# Fitting a minibinder to a PRORP repeat surface

A phenylalanine stands out on this target, a helical residue flanked by charged side chains, and both of the starting binder's first two helices rest against it. The target is the pentacotripeptide-repeat region of a PRORP domain-containing protein from Ostreococcus, and the binder has 64 residues.

Target sequence: MASSEEMRILKDTTTKLRECAKRGAAATAVDLLVGLGREGVTPDAFAATACISACVNGKNMELAQKVYDEIFEKEVCAPDEVAVAELAKGYLNMDPPGWGRAMQLVNGAREKHDIALTSVTYNVLLNCCSASNDLLRAEEIVDRMVDEDVVADMWTLKAVEKRRAIRAYVKKQLLV

Starting binder: MKLTEEDFKVIDRIYDKLEILKKSGDEEARELYDELRKLYYYFMSQGYSDGLKEIDKELDKLLK

Modelled complex:
Amino acid sequence: MASSEEMRILKDTTTKLRECAKRGAAATAVDLLVGLGREGVTPDAFAATACISACVNGKNMELAQKVYDEIFEKEVCAPDEVAVAELAKGYLNMDPPGWGRAMQLVNGAREKHDIALTSVTYNVLLNCCSASNDLLRAEEIVDRMVDEDVVADMWTLKAVEKRRAIRAYVKKQLLV
Amino acid sequence: MKLTEEDFKVIDRIYDKLEILKKSGDEEARELYDELRKLYYYFMSQGYSDGLKEIDKELDKLLK
Repeated sequence: MASSEEMRILKDTTTKLRECAKRGAAATAVDLLVGLGREGVTPDAFAATACISACVNGKNMELAQKVYDEIFEKEVCAPDEVAVAELAKGYLNMDPPGWGRAMQLVNGAREKHDIALTSVTYNVLLNCCSASNDLLRAEEIVDRMVDEDVVADMWTLKAVEKRRAIRAYVKKQLLV
Repeated sequence: MKLTEEDFKVIDRIYDKLEILKKSGDEEARELYDELRKLYYYFMSQGYSDGLKEIDKELDKLLK
């Protein structure tokens, strides 16, 4: 499908996008992603997610959502759980936290794209709840994991290790 | 908590190795690619440098 030259351009751009994500350089990241389209190169999930991450880390959730909409909702490439997790993390790290938007995104992943979320996404959300010391929201996330038969892993416990009440609820509901 | 410049070198190596694994076309390789890509993302998002080093080592074994 993609030529050797297209794969090289995609790799080089994705490396630059990761640098943008590190710095939170949202506008530069979007310019790089748009530049792929001008070269006739279809972005993949790595490139799109790196761009979203640059926007999230740069505290620009409007731009992060636009990238998600243009790439994944319009099916420029197949949507995946990683992009969902990164965007949801961005919403939960807002001040005040965008819980409603994060949950709308999580629900839409299953309803619109038939994406079965795993511990990867839920560990990210639990980490956000742990950081904000939000027991009630953490309990809601754990209850979703139970309802969806999502198996907790060692990273689930690590995500909440500093919050005794949240950790206890995770152990009670998801571990023996 | 924060990833270092050395960690980003590991991140770049993992990306290259994941692309090689993806290109193999093998069904087993594709399943492993999907799982490792998710862990790669998670460890980057949380700053877990030890986890990234583990993925790097695992990919070396898979690509031998």

That phenylalanine is target F46. All structures and effects here are computed by a prediction model, with nothing measured. Each mutant is built on and compared with the template, the best design so far. Mutated residues belong to the binder, and the residues they contact belong to the target.

## 1. Y42->E

Y42, on helix 2, packs against target N123, V124 and W155. When Y42->E is modeled, the complex is destabilized and has no reliable pose. Losing the ring's packing probably costs more than a carboxylate returns in this template.

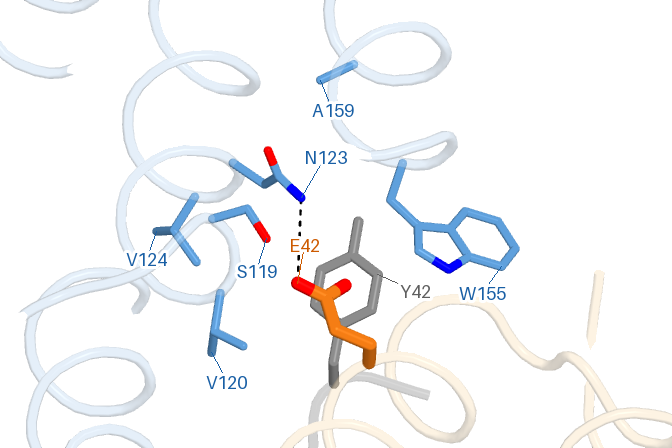
Y42->E near target N123, V124 and W155, with the old side chain gray, the new one orange and target residues blue. Dashes in these pictures mark polar contacts in a single prediction; the discussion ignores those that don't recur across predictions.

## 2. F8->K, Y41->S

F8, on helix 1, lies against target K22. Y41, on helix 2, covers V82, A85, E86 and V120 and hydrogen-bonds to E86. Set against the template, this mutant is a weaker predicted binder. K8 pairs with target E19 but sits near the like charge of target K22, while S41 reaches only V82. Either change could be responsible.

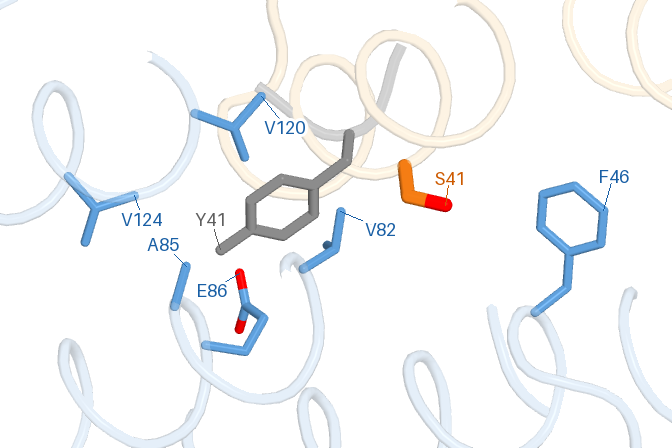
Y41->S near target V82, A85, E86 and V120.

## 3. G51->A

G51, in helix 3, has no steady target contact. Introducing G51->A is expected to raise binding, and this mutant becomes the template. A51 only grazes target W155, so contacts explain little. Alanine favors helices more than glycine does and may steady the fold.

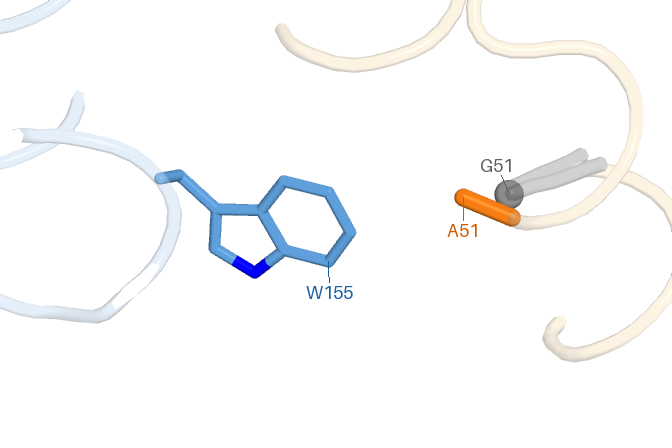
G51->A near target W155.

## 4. Y15->F, R37->H

Y15, on helix 1, packs against target K11, T14, R18 and F46. R37, on helix 2, touches A45, F46 and V82 and forms a salt bridge with D80. The pair leaves a weaker binder in the prediction. F15 loses K11, and H37 loses A45 and the bridge, so the cost may be shared.

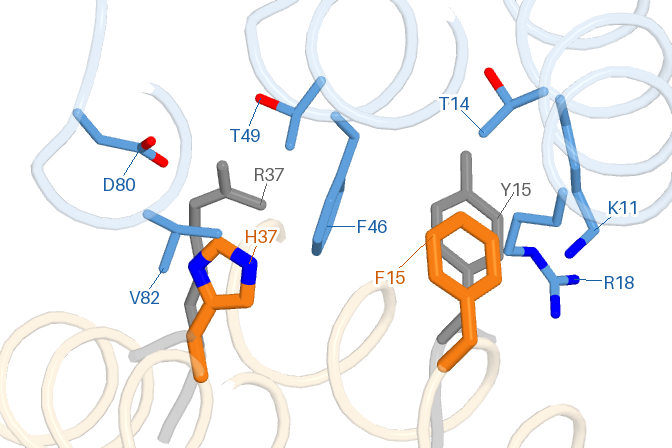
Y15->F and R37->H near target K11, R18, F46 and D80.

## 5. D12->L

D12, on helix 1, forms a salt bridge with target R18. For this mutant, the modeled interface binds far worse, and the binder cannot be placed with confidence. Leucine offers arginine no countercharge, which suggests that the ion pair matters.

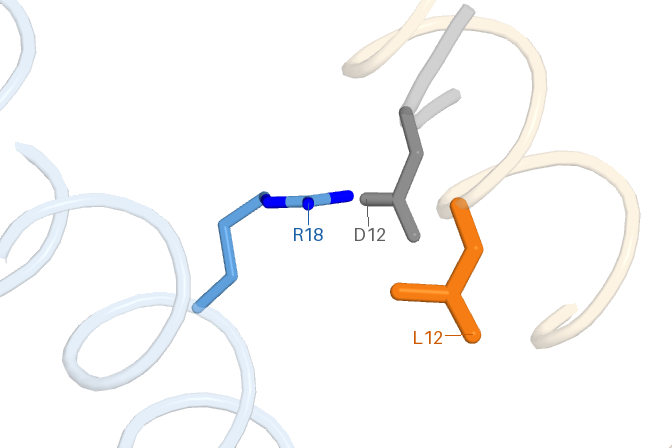
D12->L near target R18.

## 6. F8->Y, R37->H, Y48->F

F8 touches target K22, R37 bridges to D80, and the loop residue Y48 rests on W155 and K158. When these mutations are modeled, the complex is strongly destabilized, with no dependable pose. Both mutants carrying H37 fall behind, but neither isolates it.

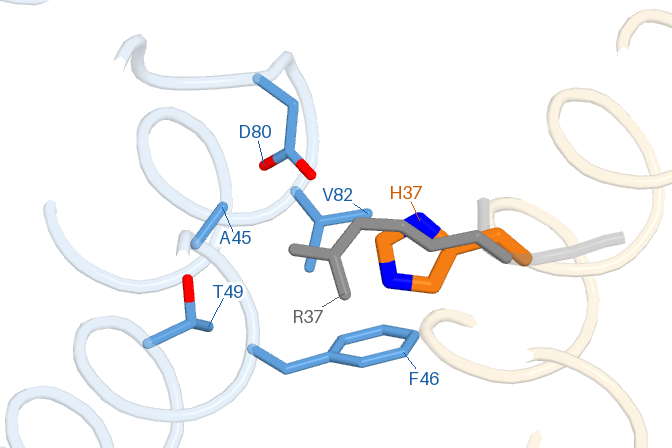
R37->H near target F46, D80 and V82.

## 7. R37->Y, K38->R, Y41->F

Along helix 2, R37 pairs with target D80, K38 pairs with E81 and touches V120, and Y41 hydrogen-bonds to E86. This mutant is a much weaker predicted binder than the template, and its placement is uncertain. A bulky ring at 37 may fit poorly, though the three effects cannot be separated.

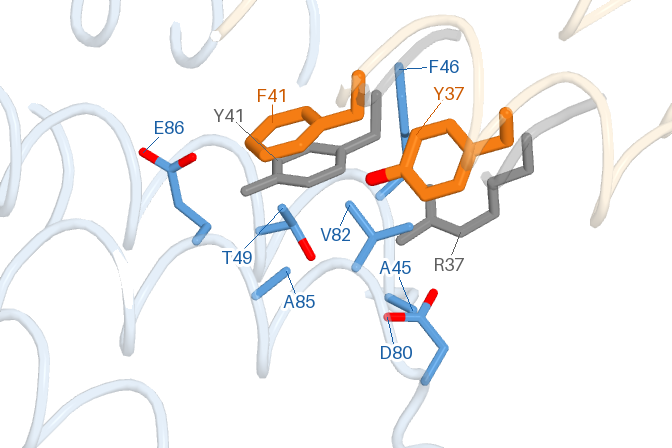
Y41->F and R37->Y near target F46, D80, V82 and E86.

## 8. R37->I, Y48->V

R37 lies over target F46 and V82, and Y48 over W155 and K158. Introducing both mutations is predicted to lower binding sharply, and no trustworthy pose emerges. Valine may be too short to replace the tyrosine against W155, although I37 could also contribute.

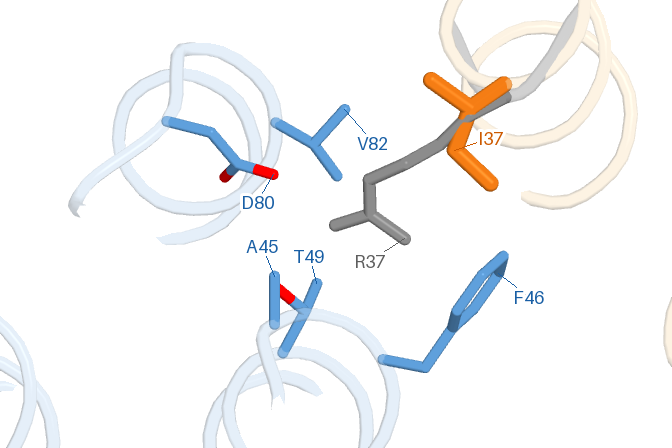
R37->I, laid onto the template's pose, near target F46, D80 and V82.

## 9. Y33->M, Y42->L, Y48->Q

Y33, on helix 2, packs against target F46, while Y42 and Y48 both touch W155. These mutations leave a far weaker binder by prediction, without a settled pose. Removing three rings together plausibly strips packing from both aromatic patches.

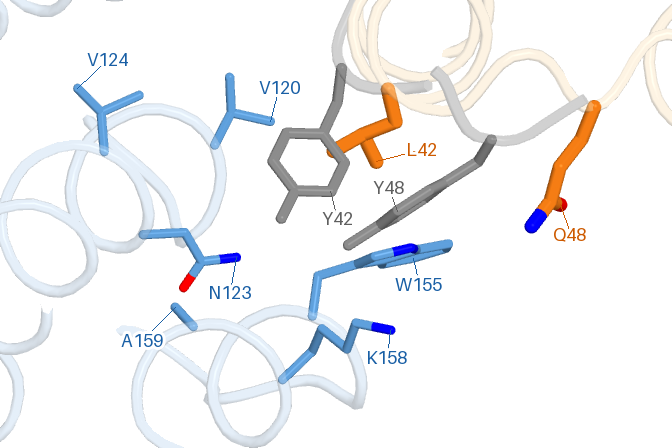
Y42->L and Y48->Q near target V124, W155 and K158.

## 10. R37->Y, Y41->A

R37 and Y41 share target V82 and make polar contacts with D80 and E86, respectively. For this mutant, the interface is computed to bind far worse, and the pose is unresolved. Alanine probably leaves the V82 and A85 surface uncovered, though Y37 is also suspect.

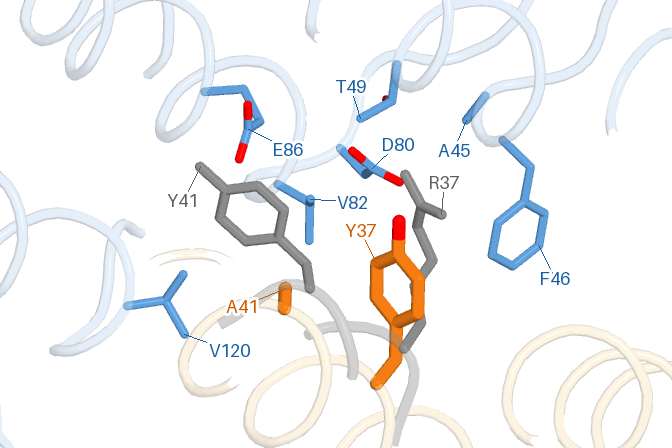
R37->Y and Y41->A near target D80, V82 and E86.

## 11. D12->N, E19->D, Y33->Q

D12 pairs with target R18, binder E19 sits near the like charge of D44, and Y33 touches F46. When the three mutations are modeled, the complex is greatly destabilized and lacks a credible pose. Position 12 again loses its charge, position 19 stays acidic and a ring leaves F46; any of these may matter.

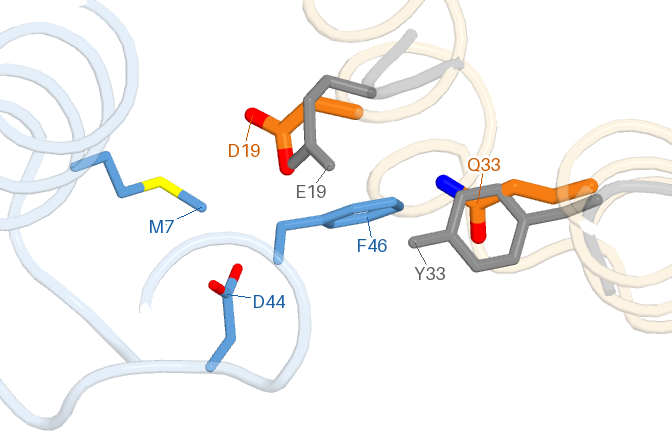
E19->D and Y33->Q near target M7, D44 and F46.

## 12. E19->I, K23->Y, Q46->M

On helix 1, E19 lies near target D44 and K23 just brushes M7. On helix 2, Q46 hydrogen-bonds to N127. Set against the template, this mutant is a stronger predicted binder, and all three mutations are kept.

I19 packs against target K11, T14, T15 and F46. Y23 covers L10, K11, T14, D44 and F46, hydrogen-bonding to T14 and D44. M46 trades its predecessor's hydrogen bond for packing on V124, N127 and A159. Relieved repulsion and broader burial probably work together.

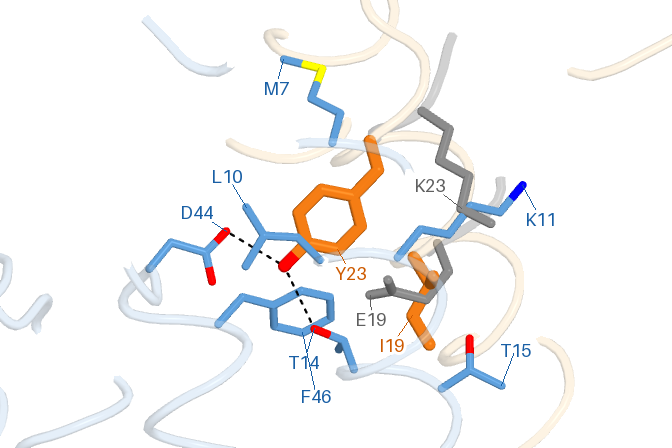
K23->Y and E19->I, with the old binder laid onto the new pose, near target K11, T14, D44 and F46.

## 13. K22->R, Y42->E

Binder K22, on helix 1, touches target F46. Y42 now contacts V120, N123, V124 and W155, hydrogen-bonding to N123 and the W155 backbone. Introducing the pair is expected to raise binding, and the mutant becomes the template.

R22 keeps F46 and adds a salt bridge with target D44. E42 retains V120 and the N123 hydrogen bond but lies near acidic D153. Since Y42->E alone lost ground in mutant 1, R22 or the intervening mutations may compensate for it.

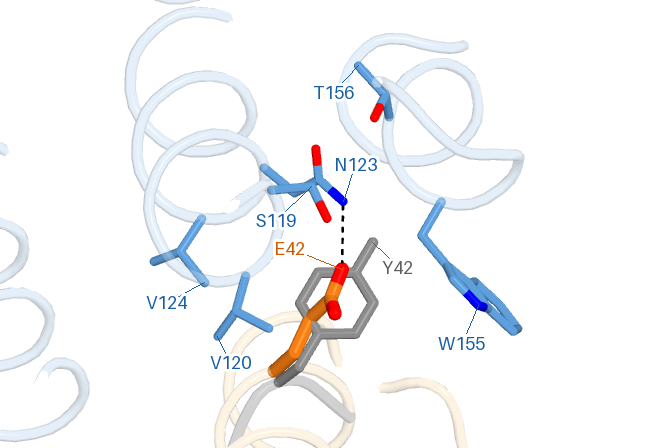
Y42->E near target V120, N123 and W155.

## 14. I20->D, R37->Y, Y41->S

I20, on helix 1, skims target K11. R37 bonds to T49 and D80, and Y41 covers V82, A85 and E86. The mutations leave a much weaker predicted binder. D20 gains a salt bridge with K11 and Y37 hydrogen-bonds to D80, but S41 hardly reaches V82 and V120. The new polar contacts apparently cannot offset the lost packing.

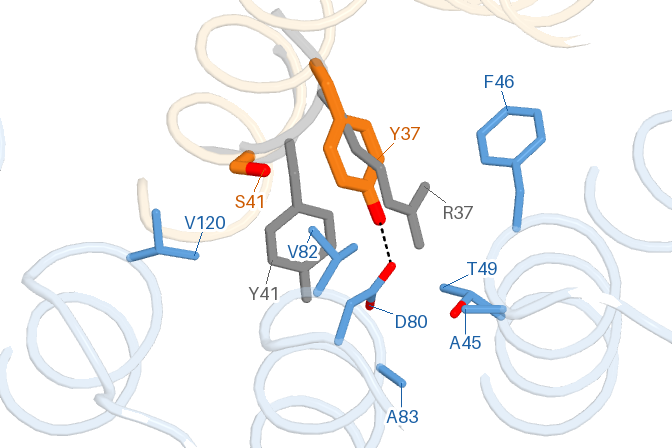
R37->Y and Y41->S near target F46, D80, V82 and V120.

## 15. M1->Q, E42->R, S45->K

M1, at the binder's tip, makes no lasting contact. E42 hydrogen-bonds to target N123, and S45, on helix 2, to K89. For this mutant, the modeled interface binds far worse, with no convincing pose. Lysine at 45 may repel K89, and arginine at 42 may crowd the site.

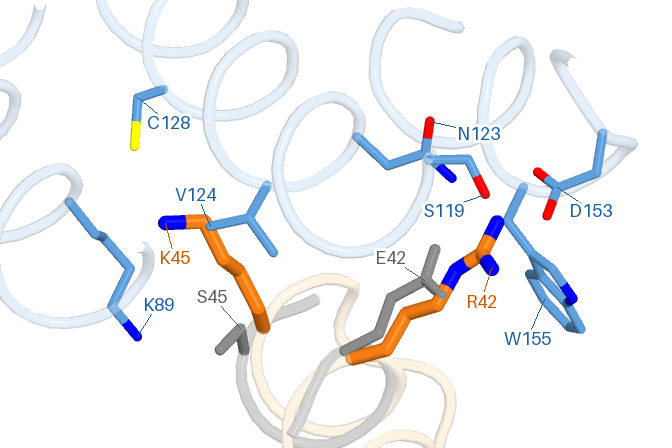
E42->R and S45->K, laid onto the template's pose, near target K89, N123 and D153.

## 16. Y33->F, R37->V, Y41->F

Y33 packs against target F46, R37 bonds to T49 and D80, and Y41 hydrogen-bonds to E86. When these mutations are modeled, the complex is stabilized, and all three are carried forward.

F33 and V37 both touch target F46, while F41 spreads over V82, A85, E86, K89 and V124. The bonds to D80 and E86 are thus dispensable here, perhaps because closer nonpolar packing replaces them. F41 also appeared in mutant 7, so context seems to matter.

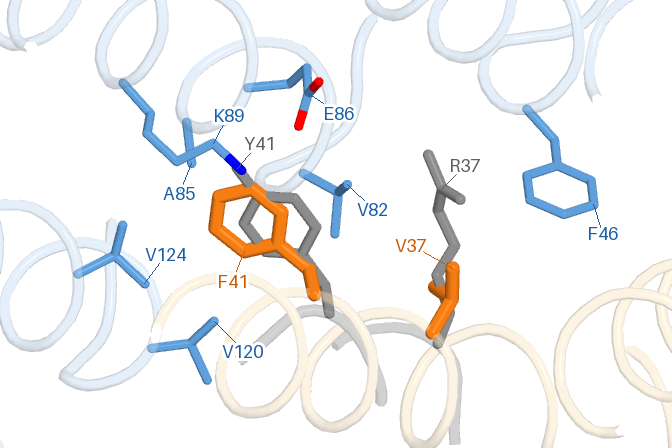
Y41->F and R37->V near target F46, V82, A85 and E86.

## 17. F41->D, F43->I

F41 fills the patch around target V82 and A85, and F43, on helix 2, leans on W155. Set against the template, this mutant is a far weaker predicted binder with no reliable placement. Aspartate would put a negative charge beside E86, and isoleucine removes a ring from W155; both may hurt.

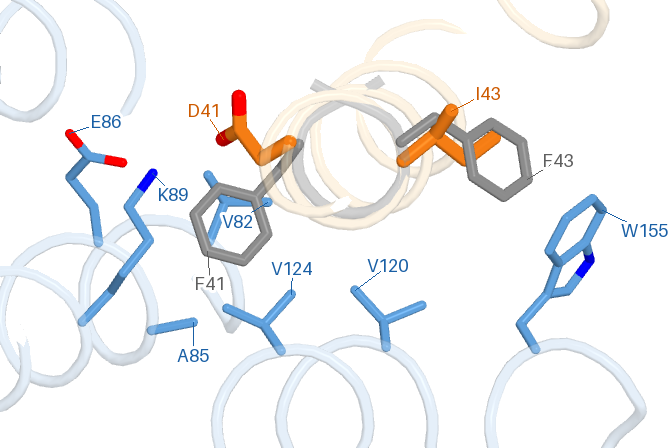
F41->D and F43->I, laid onto the template's pose, near target V82, E86 and W155.

## What the target wants

The best design is mutant 16, which has a confidently modeled interface and is predicted to bind far better than the start.

Final binder: MKLTEEDFKVIDRIYDKLIILRYSGDEEARELFDELVKLYFEFMSMGYSDALKEIDKELDKLLK

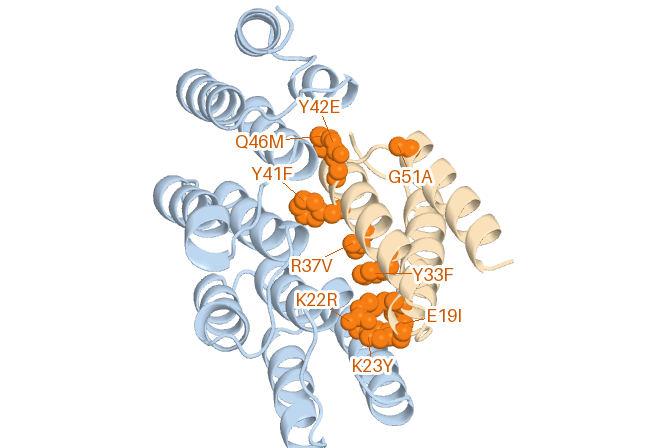
The final complex, target pale blue and binder pale orange, with side chains that differ from the start as orange spheres.

The predictions favor surrounding target F46 with nonpolar surface, supplied by binder Y15, I19, Y23, F33 and V37. Around this patch they favor complementary polar groups: binder D12 with target R18 and K22, and binder R22 and Y23 with target D44.

They also favor a ring at binder position 41 over target V82 and A85, a small polar S45 beside target K89, and M46 along target N127 and A159. Binder F43, Y48 and A51 enclose target W155. Position 42 accepts tyrosine or, in the later template, glutamate.

The changes to avoid, judging mostly from combined mutations, are a neutral residue at 12, a small or acidic one at 41, histidine or tyrosine at 37, positive charges at both 42 and 45, and loss of the rings at 43 and 48.